# Side-chain swaps in a minibinder against a Mitsuokella VRR-NUC protein

The target was a VRR-NUC domain-containing protein from Mitsuokella.

Target sequence: MNKLESYMERNLGMVLDEWGCLYLKFVSPGHAGVPDRMILTPGGHVVFVELKQEGKKLRPLQVYWQKTLRRRHFAAFVVSDKDSARKCLGYVNEVLRQEEDAVEKERLDRYDF

Starting binder: MTKEERRERERELREEIRLFRKAIRLARRIKRRLVKKKERAAFAGPFGTVAILEALIELFAKLIKELIKESQKIIDELFDVNEEE

Predicted complex (target, then binder):
Amino acid sequence: MNKLESYMERNLGMVLDEWGCLYLKFVSPGHAGVPDRMILTPGGHVVFVELKQEGKKLRPLQVYWQKTLRRRHFAAFVVSDKDSARKCLGYVNEVLRQEEDAVEKERLDRYDF
Amino acid sequence: MTKEERRERERELREEIRLFRKAIRLARRIKRRLVKKKERAAFAGPFGTVAILEALIELFAKLIKELIKESQKIIDELFDVNEEE
């Protein structure tokens, strides 16, 4: 991992940790090009992250996996700078909101009865 | 900035991120409860209660929006502090 990818990984990890998520390395032997990382939310959602140096293109297998995961309705992001990190974290923040809304709705419905 | 000063600033920013996360969660929870109260008031509540609850819901919606904006500025600063390596 180069210096910029390490910097991005470190910063994403710190924010996600404070938000209560797990930020884990993703490895699938025999499947070259899978995303580098998985974000696991408290409510059971998975978000895939490919870390890339700014200005570098995804390799063909990385493109394949990004498309394949999205076709299966998984969120998949490429993070290479602050702007792409912001988009990824914004998506996670919305997932966390939805998870919290679902838990609170269940509480309120149960309490009403 | 020294390495020690950078690490201290990093710790401060992480704490702020945590606090804003907690504040956003709490504000959202209160807003959801206000929405539920409004639904019950519209069904069988006293006159004028719905209007008061609508005002409170809007206040919390604005607060949540601003808390998210401030949290993002703190996150951006965290990324900036660690860029100098």

All structures and binding effects described here were computed, not measured, and would need testing in the laboratory.

## Isoleucine in place of Leu78, histidine in place of Asn82

In the binder's second helix, Leu78 lay against the target's Met14, while Asn82 touched target Tyr7 and hydrogen-bonded to Asn11. The variant scored below the parent sequence, which was kept. His82 preserved both contacts, but Ile78 left Met14 for Asn11. Isoleucine branches closer to the backbone than leucine and may have fitted less well, though neither swap was tested alone.

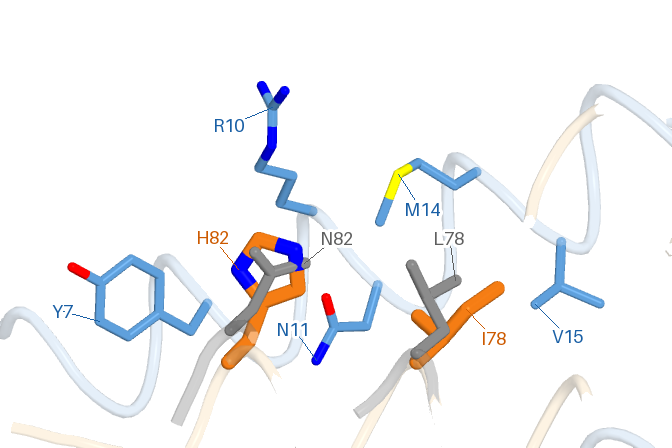
The swaps to His82 and Ile78, with old side chains gray, new ones orange, and target Tyr7, Asn11 and Met14 among the residues in blue. Only one of the repeated predictions is pictured each time, with dashes for its possible hydrogen bonds; the text follows the consensus of the predictions, so the two can differ.

## Glutamine in place of Arg33, methionine in place of Phe79

Arg33, in the binder's first helix, formed a salt bridge with target Glu104. On the second helix, Phe79 nestled among target Met8, Asn11, Lys82 and Ala85. The variant scored about level with the parent sequence and was not adopted. Gln33 hydrogen-bonded to Glu104, and Met79 occupied much of the ring's site, so each plausibly preserved part of the original role.

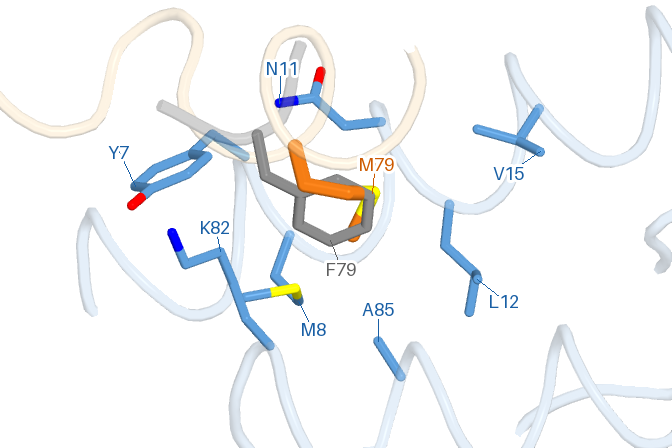
Methionine in place of Phe79, among target Met8, Asn11, Leu12 and Lys82.

## Leucine in place of Ile17, glutamine in place of Arg21, lysine in place of Arg32

Along the first helix, Ile17 touched target Glu18 and Arg32 touched target Glu104. Arg21 lay across target Trp19 and Leu96 and paired with Glu100. Together the swaps scored below the parent sequence. Leu17 and Lys32 kept their partners, and Gln21 hydrogen-bonded to target Trp19 and Asn93. Losing the Leu96 packing, along with binder Arg29's bridge to Glu104, may have outweighed those new bonds.

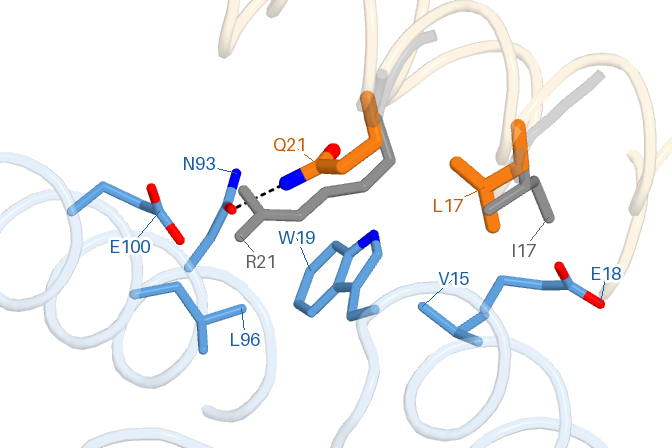
The swaps to Gln21 and Leu17, near target Glu18, Trp19, Asn93 and Leu96.

## Tyrosine in place of Ile17, asparagine in place of Arg25, tryptophan in place of Glu83

Ile17 rested on target Glu18, Arg25 paired with target Glu100, and Glu83, late in the second helix, touched target Tyr7. This variant scored far below the parent sequence. Both new rings found contacts, but short Asn25 had no lasting partner, and binder Arg21 left target Trp19 and Leu96. The added bulk apparently could not compensate for a disturbed first helix.

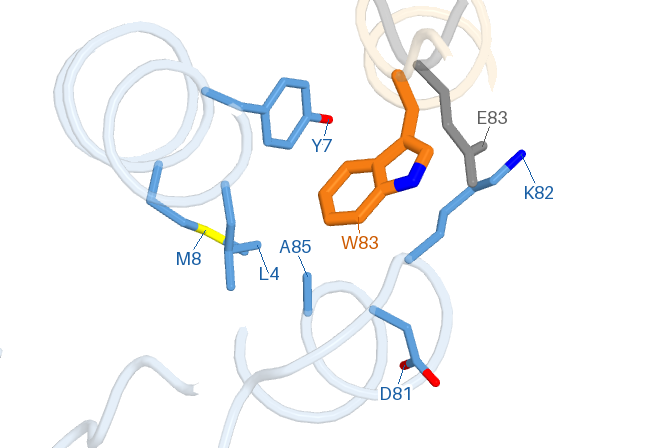
Tryptophan in place of Glu83 near target Tyr7, Met8, Asp81 and Lys82, with the old binder overlaid on the new pose.

## Methionine in place of Glu10, asparagine in place of Arg14

Both original first-helix residues touched target Met14. Glu10 also paired with target Arg10, and Arg14 with target Asp17 and Glu18. The result was a score far below the parent sequence, and the binder could not be placed reliably. Removing neighboring salt bridges together may have loosened this end of the interface.

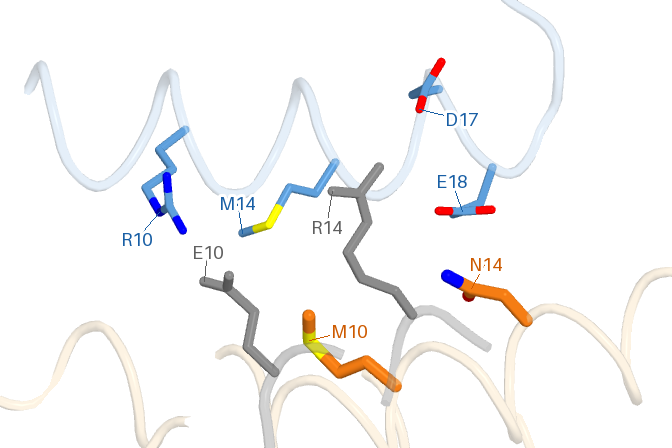
The swaps to Asn14 and Met10, overlaid on the earlier pose beside target Arg10, Met14, Asp17 and Glu18.

## Glutamate in place of Val35, lysine in place of Gln72 and of Glu83

Val35 on the first helix had no regular partner. On the second, Gln72 touched target Arg86 and Glu83 touched target Tyr7. The variant scored roughly even with the parent sequence, which stayed. Glu35 and Lys72 made no lasting contact, while Lys83 still touched Tyr7 despite the reversed charge, suggesting that these positions were fairly tolerant.

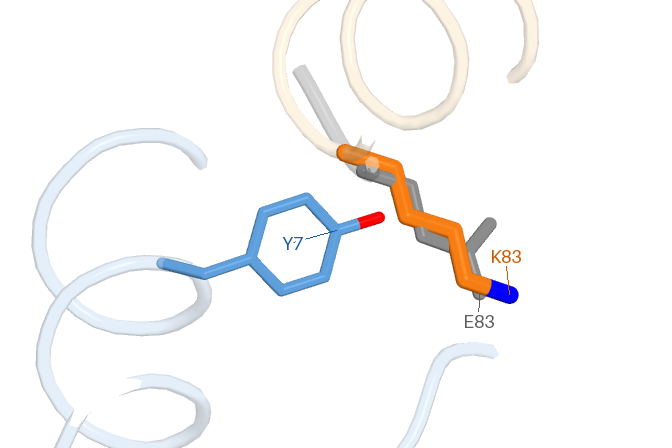
Lysine in place of Glu83, beside target Tyr7.

## Phenylalanine in place of Ile17, proline in place of Asp76

Ile17 met target Glu18, while Asp76 on the second helix touched target Lys82 and paired with Arg86. The variant scored far below the parent sequence, with no dependable bound arrangement. Proline lacks the backbone hydrogen that a helix uses for bonding, and phenylalanine might have crowded the interface. Either could have been responsible.

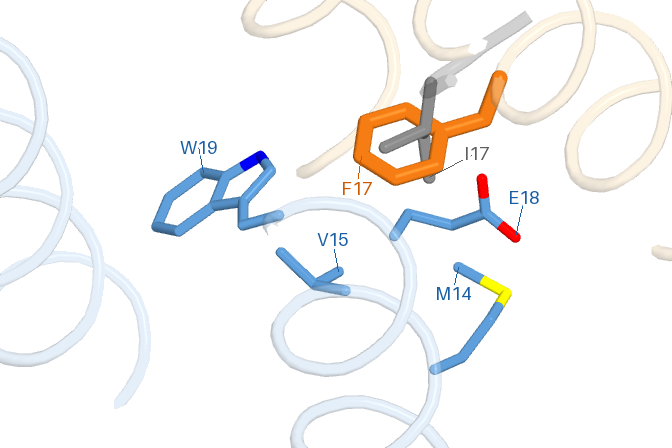
Phenylalanine in place of Ile17, near target Met14, Val15, Glu18 and Trp19.

## Glycine in place of Ile17, alanine in place of Glu83, aspartate in place of Glu85

Ile17 contacted target Glu18, Glu83 contacted target Tyr7, and the terminal Glu85 grazed target Lys3. These swaps scored far below the parent sequence and left the binder's position uncertain. Glycine, which removes packing and tends to destabilize helices, was a plausible cause, though it was not isolated.

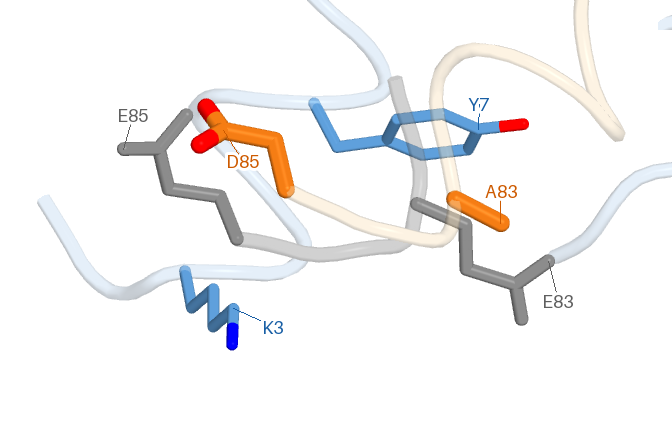
The swaps to Asp85 and Ala83, near target Lys3 and Tyr7.

## Leucine in place of Arg14, tryptophan in place of Asp80

Arg14 formed salt bridges with target Asp17 and Glu18, as second-helix Asp80 did with target Lys82. The variant scored far below the parent sequence. Leu14 touched only target Met14, and Trp80 leaned on Lys82. Hydrophobic contact seemed a poor substitute for charge pairing at one or both of these polar sites.

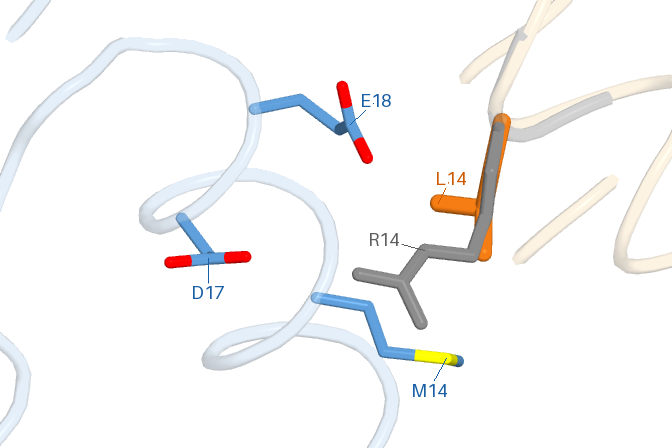
Leucine in place of Arg14, facing target Met14, Asp17 and Glu18.

## Phenylalanine in place of Lys36, valine in place of Ile75

Late in the first helix, Lys36 paired with target Asp112. On the second, Ile75 covered target Val15 and Trp19. Scoring about the same as the parent sequence, the variant was set aside. Phe36 found target Leu108 and Phe113, whereas the smaller Val75 lost Trp19. A gain may have offset a loss, or both swaps may have been neutral.

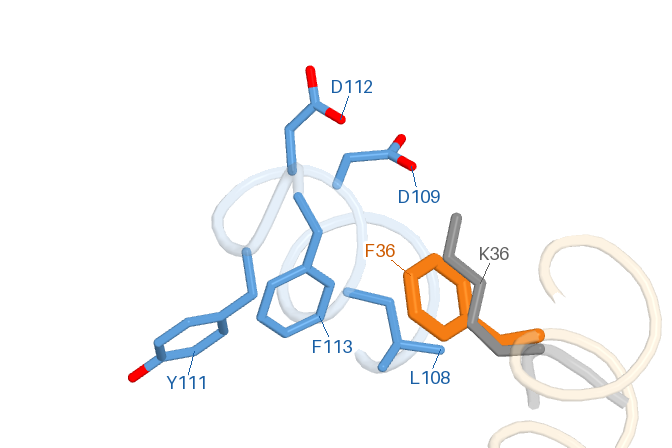
Phenylalanine in place of Lys36, near target Leu108, Asp112 and Phe113.

## Threonine in place of Arg7, arginine in place of Ile17, glutamine in place of Phe79

Arg7, early in the first helix, had no lasting target contact. Ile17 touched target Glu18, and Phe79 sat between target Met8 and Ala85. The combination scored far below the parent sequence and yielded no trustworthy placement. Putting polar groups at two hydrophobic positions probably carried a cost, since such groups resist being shielded from water.

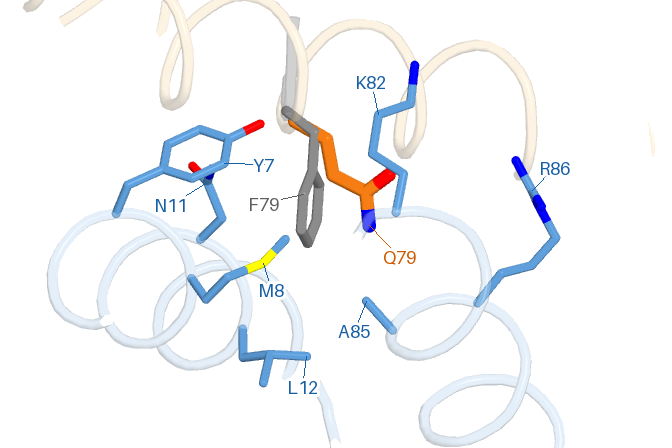
Glutamine in place of Phe79, overlaid on the earlier pose among target Met8, Asn11, Lys82 and Ala85.

## Alanine in place of Ile17, arginine in place of Ile68, methionine in place of Gln72

Ile17 lay against target Glu18. On the second helix, Ile68 brushed target Asn93 and Gln72 touched target Arg86. The variant scored far below the parent sequence, and its contacts could not be assigned with confidence. Alanine may have left a gap, or Arg68 may have been repelled by the target's nearby Arg97.

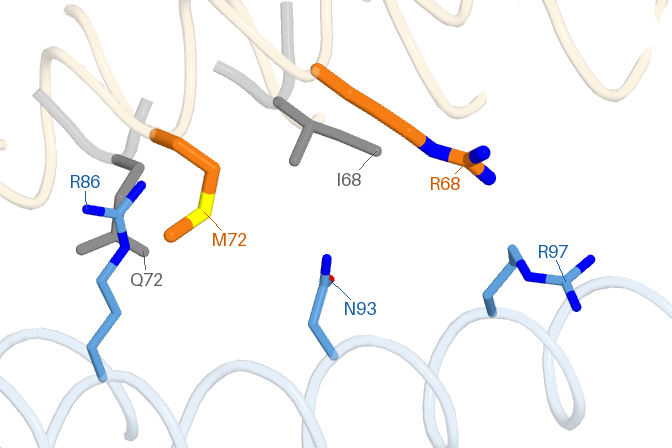
The swaps to Arg68 and Met72, near target Arg86, Asn93 and Arg97.

## Histidine in place of Glu10, proline in place of Arg32

Glu10 engaged target Arg10 and Met14, and Arg32 rested on target Glu104. This pair of swaps scored below the parent sequence. His10 had no steady partner, while Pro32 touched target Glu104 and Leu108. The lost salt bridge or strain from proline within the first helix could have explained the decline.

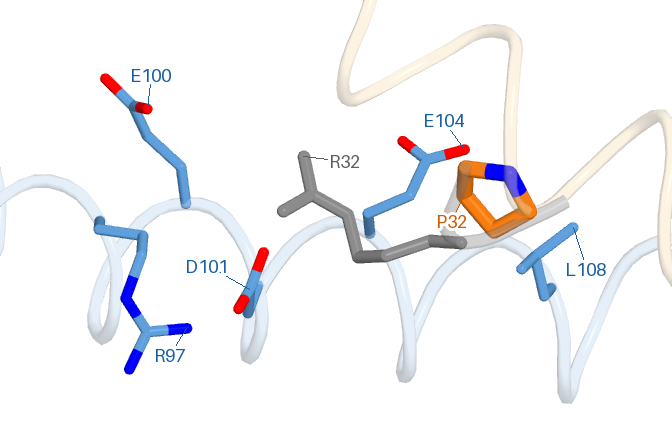
Proline in place of Arg32, near target Asp101, Glu104 and Leu108.

## Phenylalanine in place of Lys36 and of Asn82

At opposite ends of the interface, Lys36 paired with target Asp112, and Asn82 met target Tyr7 and Asn11. The variant scored above the parent sequence and replaced it. Phe36 lay against target Leu108 and Asp112, and Phe82 against target Leu4 and Tyr7. Covering nonpolar surface probably repaid the lost polar bonds. Phe36 had earlier made little difference alongside Val75, but that did not establish which ring mattered here.

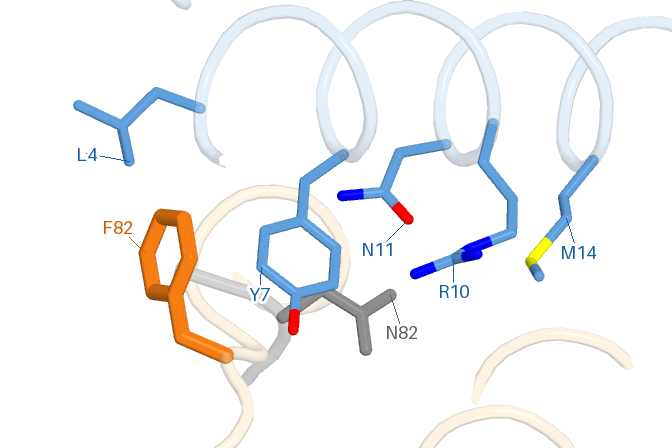
Phenylalanine in place of Asn82, near target Leu4, Tyr7, Arg10, Asn11 and Met14.

## Glutamine in place of Arg14, glutamate in place of Arg28

Arg14 bridged to target Asp17 and Glu18. Farther along the first helix, Arg28 touched target Arg97, hydrogen-bonded to Asn93 and paired with Glu100. The variant scored above the parent sequence, so both swaps were carried forward.

Glu28 formed a salt bridge with Arg97, despite lying near target Asp101, and binder Ile24 also settled against Arg97. Gln14 kept only target Met14. Turning a like-charge encounter with Arg97 into an attraction was a plausible benefit, although not tested alone. The salt bridges of Arg14 were evidently dispensable in this setting.

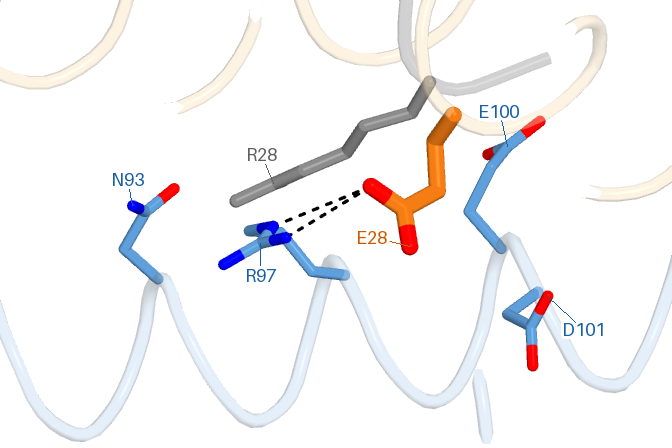
Glutamate in place of Arg28, near target Asn93, Arg97, Glu100 and Asp101.

## Leucine in place of Glu84 and of Glu85

The binder's two C-terminal glutamates only skimmed target Tyr7. With leucines there, the variant scored far below the parent sequence. Neither leucine found a stable partner, the binder shifted, and its Glu10 and Gln14 both lost target Met14. The local contacts did not explain so large an effect.

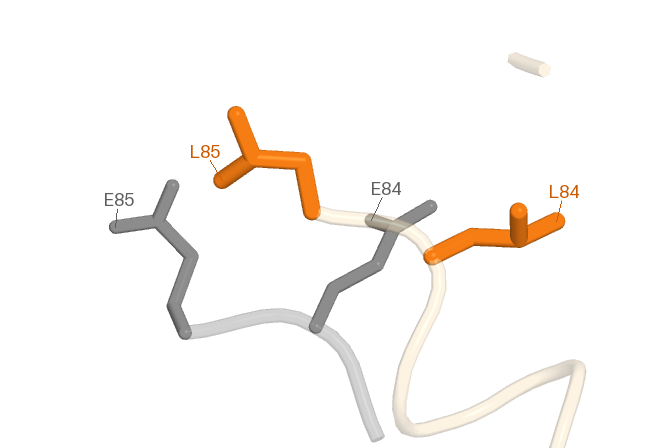
The swaps to Leu84 and Leu85, with the old binder overlaid on the new pose and no target residue near enough to draw.

## Arginine in place of Gln14, tyrosine in place of Arg21, methionine in place of Arg25

On the first helix, Gln14 touched target Met14, Arg21 lay on target Trp19 and Leu96, and Arg25 paired with target Glu100. Scoring above the parent sequence, this variant became the new parent.

Arg14 regained its bridges to target Asp17 and Glu18. Tyr21 preserved arginine's packing and its hydrogen bond to the Trp19 backbone, while Met25 spread over target Leu96, Arg97 and Glu100. Large uncharged side chains probably suited this partly hydrophobic patch, but their effect could not be separated from that of the restored bridges.

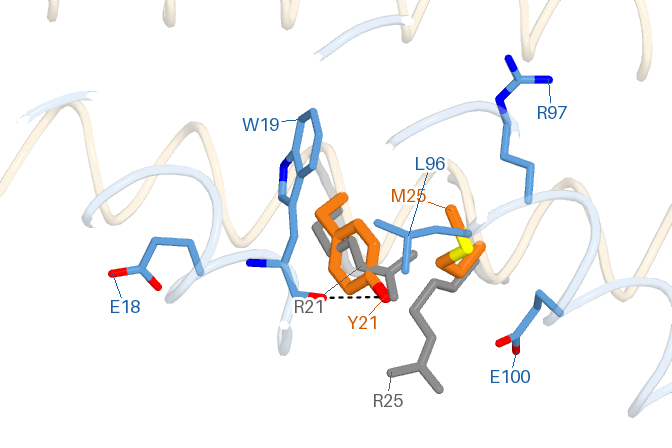
The swaps to Tyr21 and Met25, near target Trp19, Leu96, Arg97 and Glu100.

## Threonine in place of Glu10, lysine in place of Arg40, serine in place of Asp76

The binder's Glu10, Arg40 and Asp76 formed salt bridges with target Arg10, Asp112 and Arg86, respectively. The variant scored far below the parent sequence and was discarded. Thr10 and Ser76 made only glancing contacts, and Lys40 made no lasting one despite keeping the charge. Losing charge pairs on both helices was the likely cause.

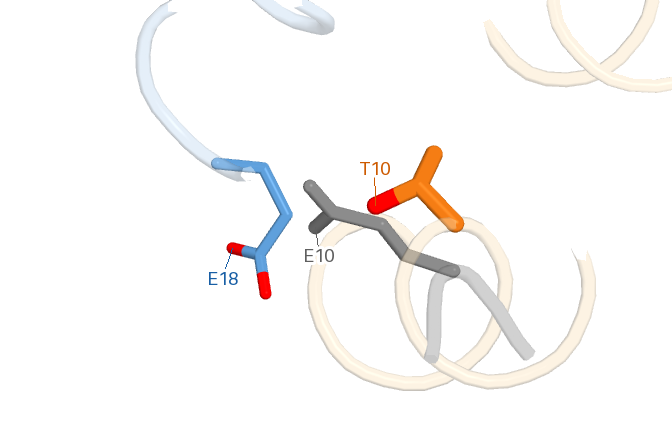
Threonine in place of Glu10 near target Glu18, with the old binder overlaid on the new pose.

## The resulting design and what the predictions favored

The best design carried Tyr21, Met25, Glu28, Phe36 and Phe82, with Arg14 restored. It scored far above the starting binder, and its interface was predicted with confidence.

Final binder: MTKEERRERERELREEIRLFYKAIMLAERIKRRLVFKKERAAFAGPFGTVAILEALIELFAKLIKELIKESQKIIDELFDVFEEE

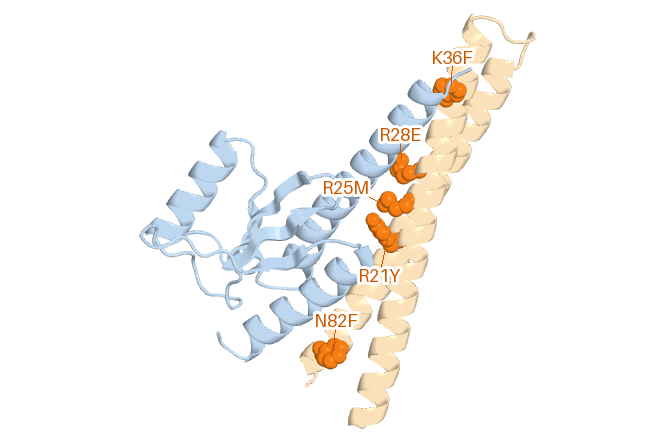
The final complex, with the target pale blue, the binder pale orange and the changed side chains as orange spheres.

The predictions favored hydrophobic packing from both helices. On the first, Ile17 met target Val15 and Glu18, Tyr21 met target Trp19, and Met25 met target Leu96. On the second, Ile75 covered target Val15 and Trp19, Leu78 touched target Met14, and Phe79 filled a site lined by target Met8, Leu12, Ala85 and Leu89, where methionine also seemed acceptable. Aromatic rings suited the ends, with Phe36 on target Leu108 and Phe82 finally resting on target Arg10 and Met14.

Around this packing, the predictions favored complementary charges. Acids at binder positions 10, 28, 76 and 80 faced target Arg10, Arg97, Arg86 and Lys82. Arginine at position 14 faced target Asp17 and Glu18, and those at 29, 32, 33 and 40 followed the target's acidic stretch from Glu100 to Asp112.

The changes to avoid were prolines within helices, leucines at the acidic tail, and most combinations that removed several salt bridges. Every variant that replaced binder Glu10 or Ile17 also scored below its parent. Those swaps always came with others, so keeping both residues was a cautious inference rather than a demonstrated requirement.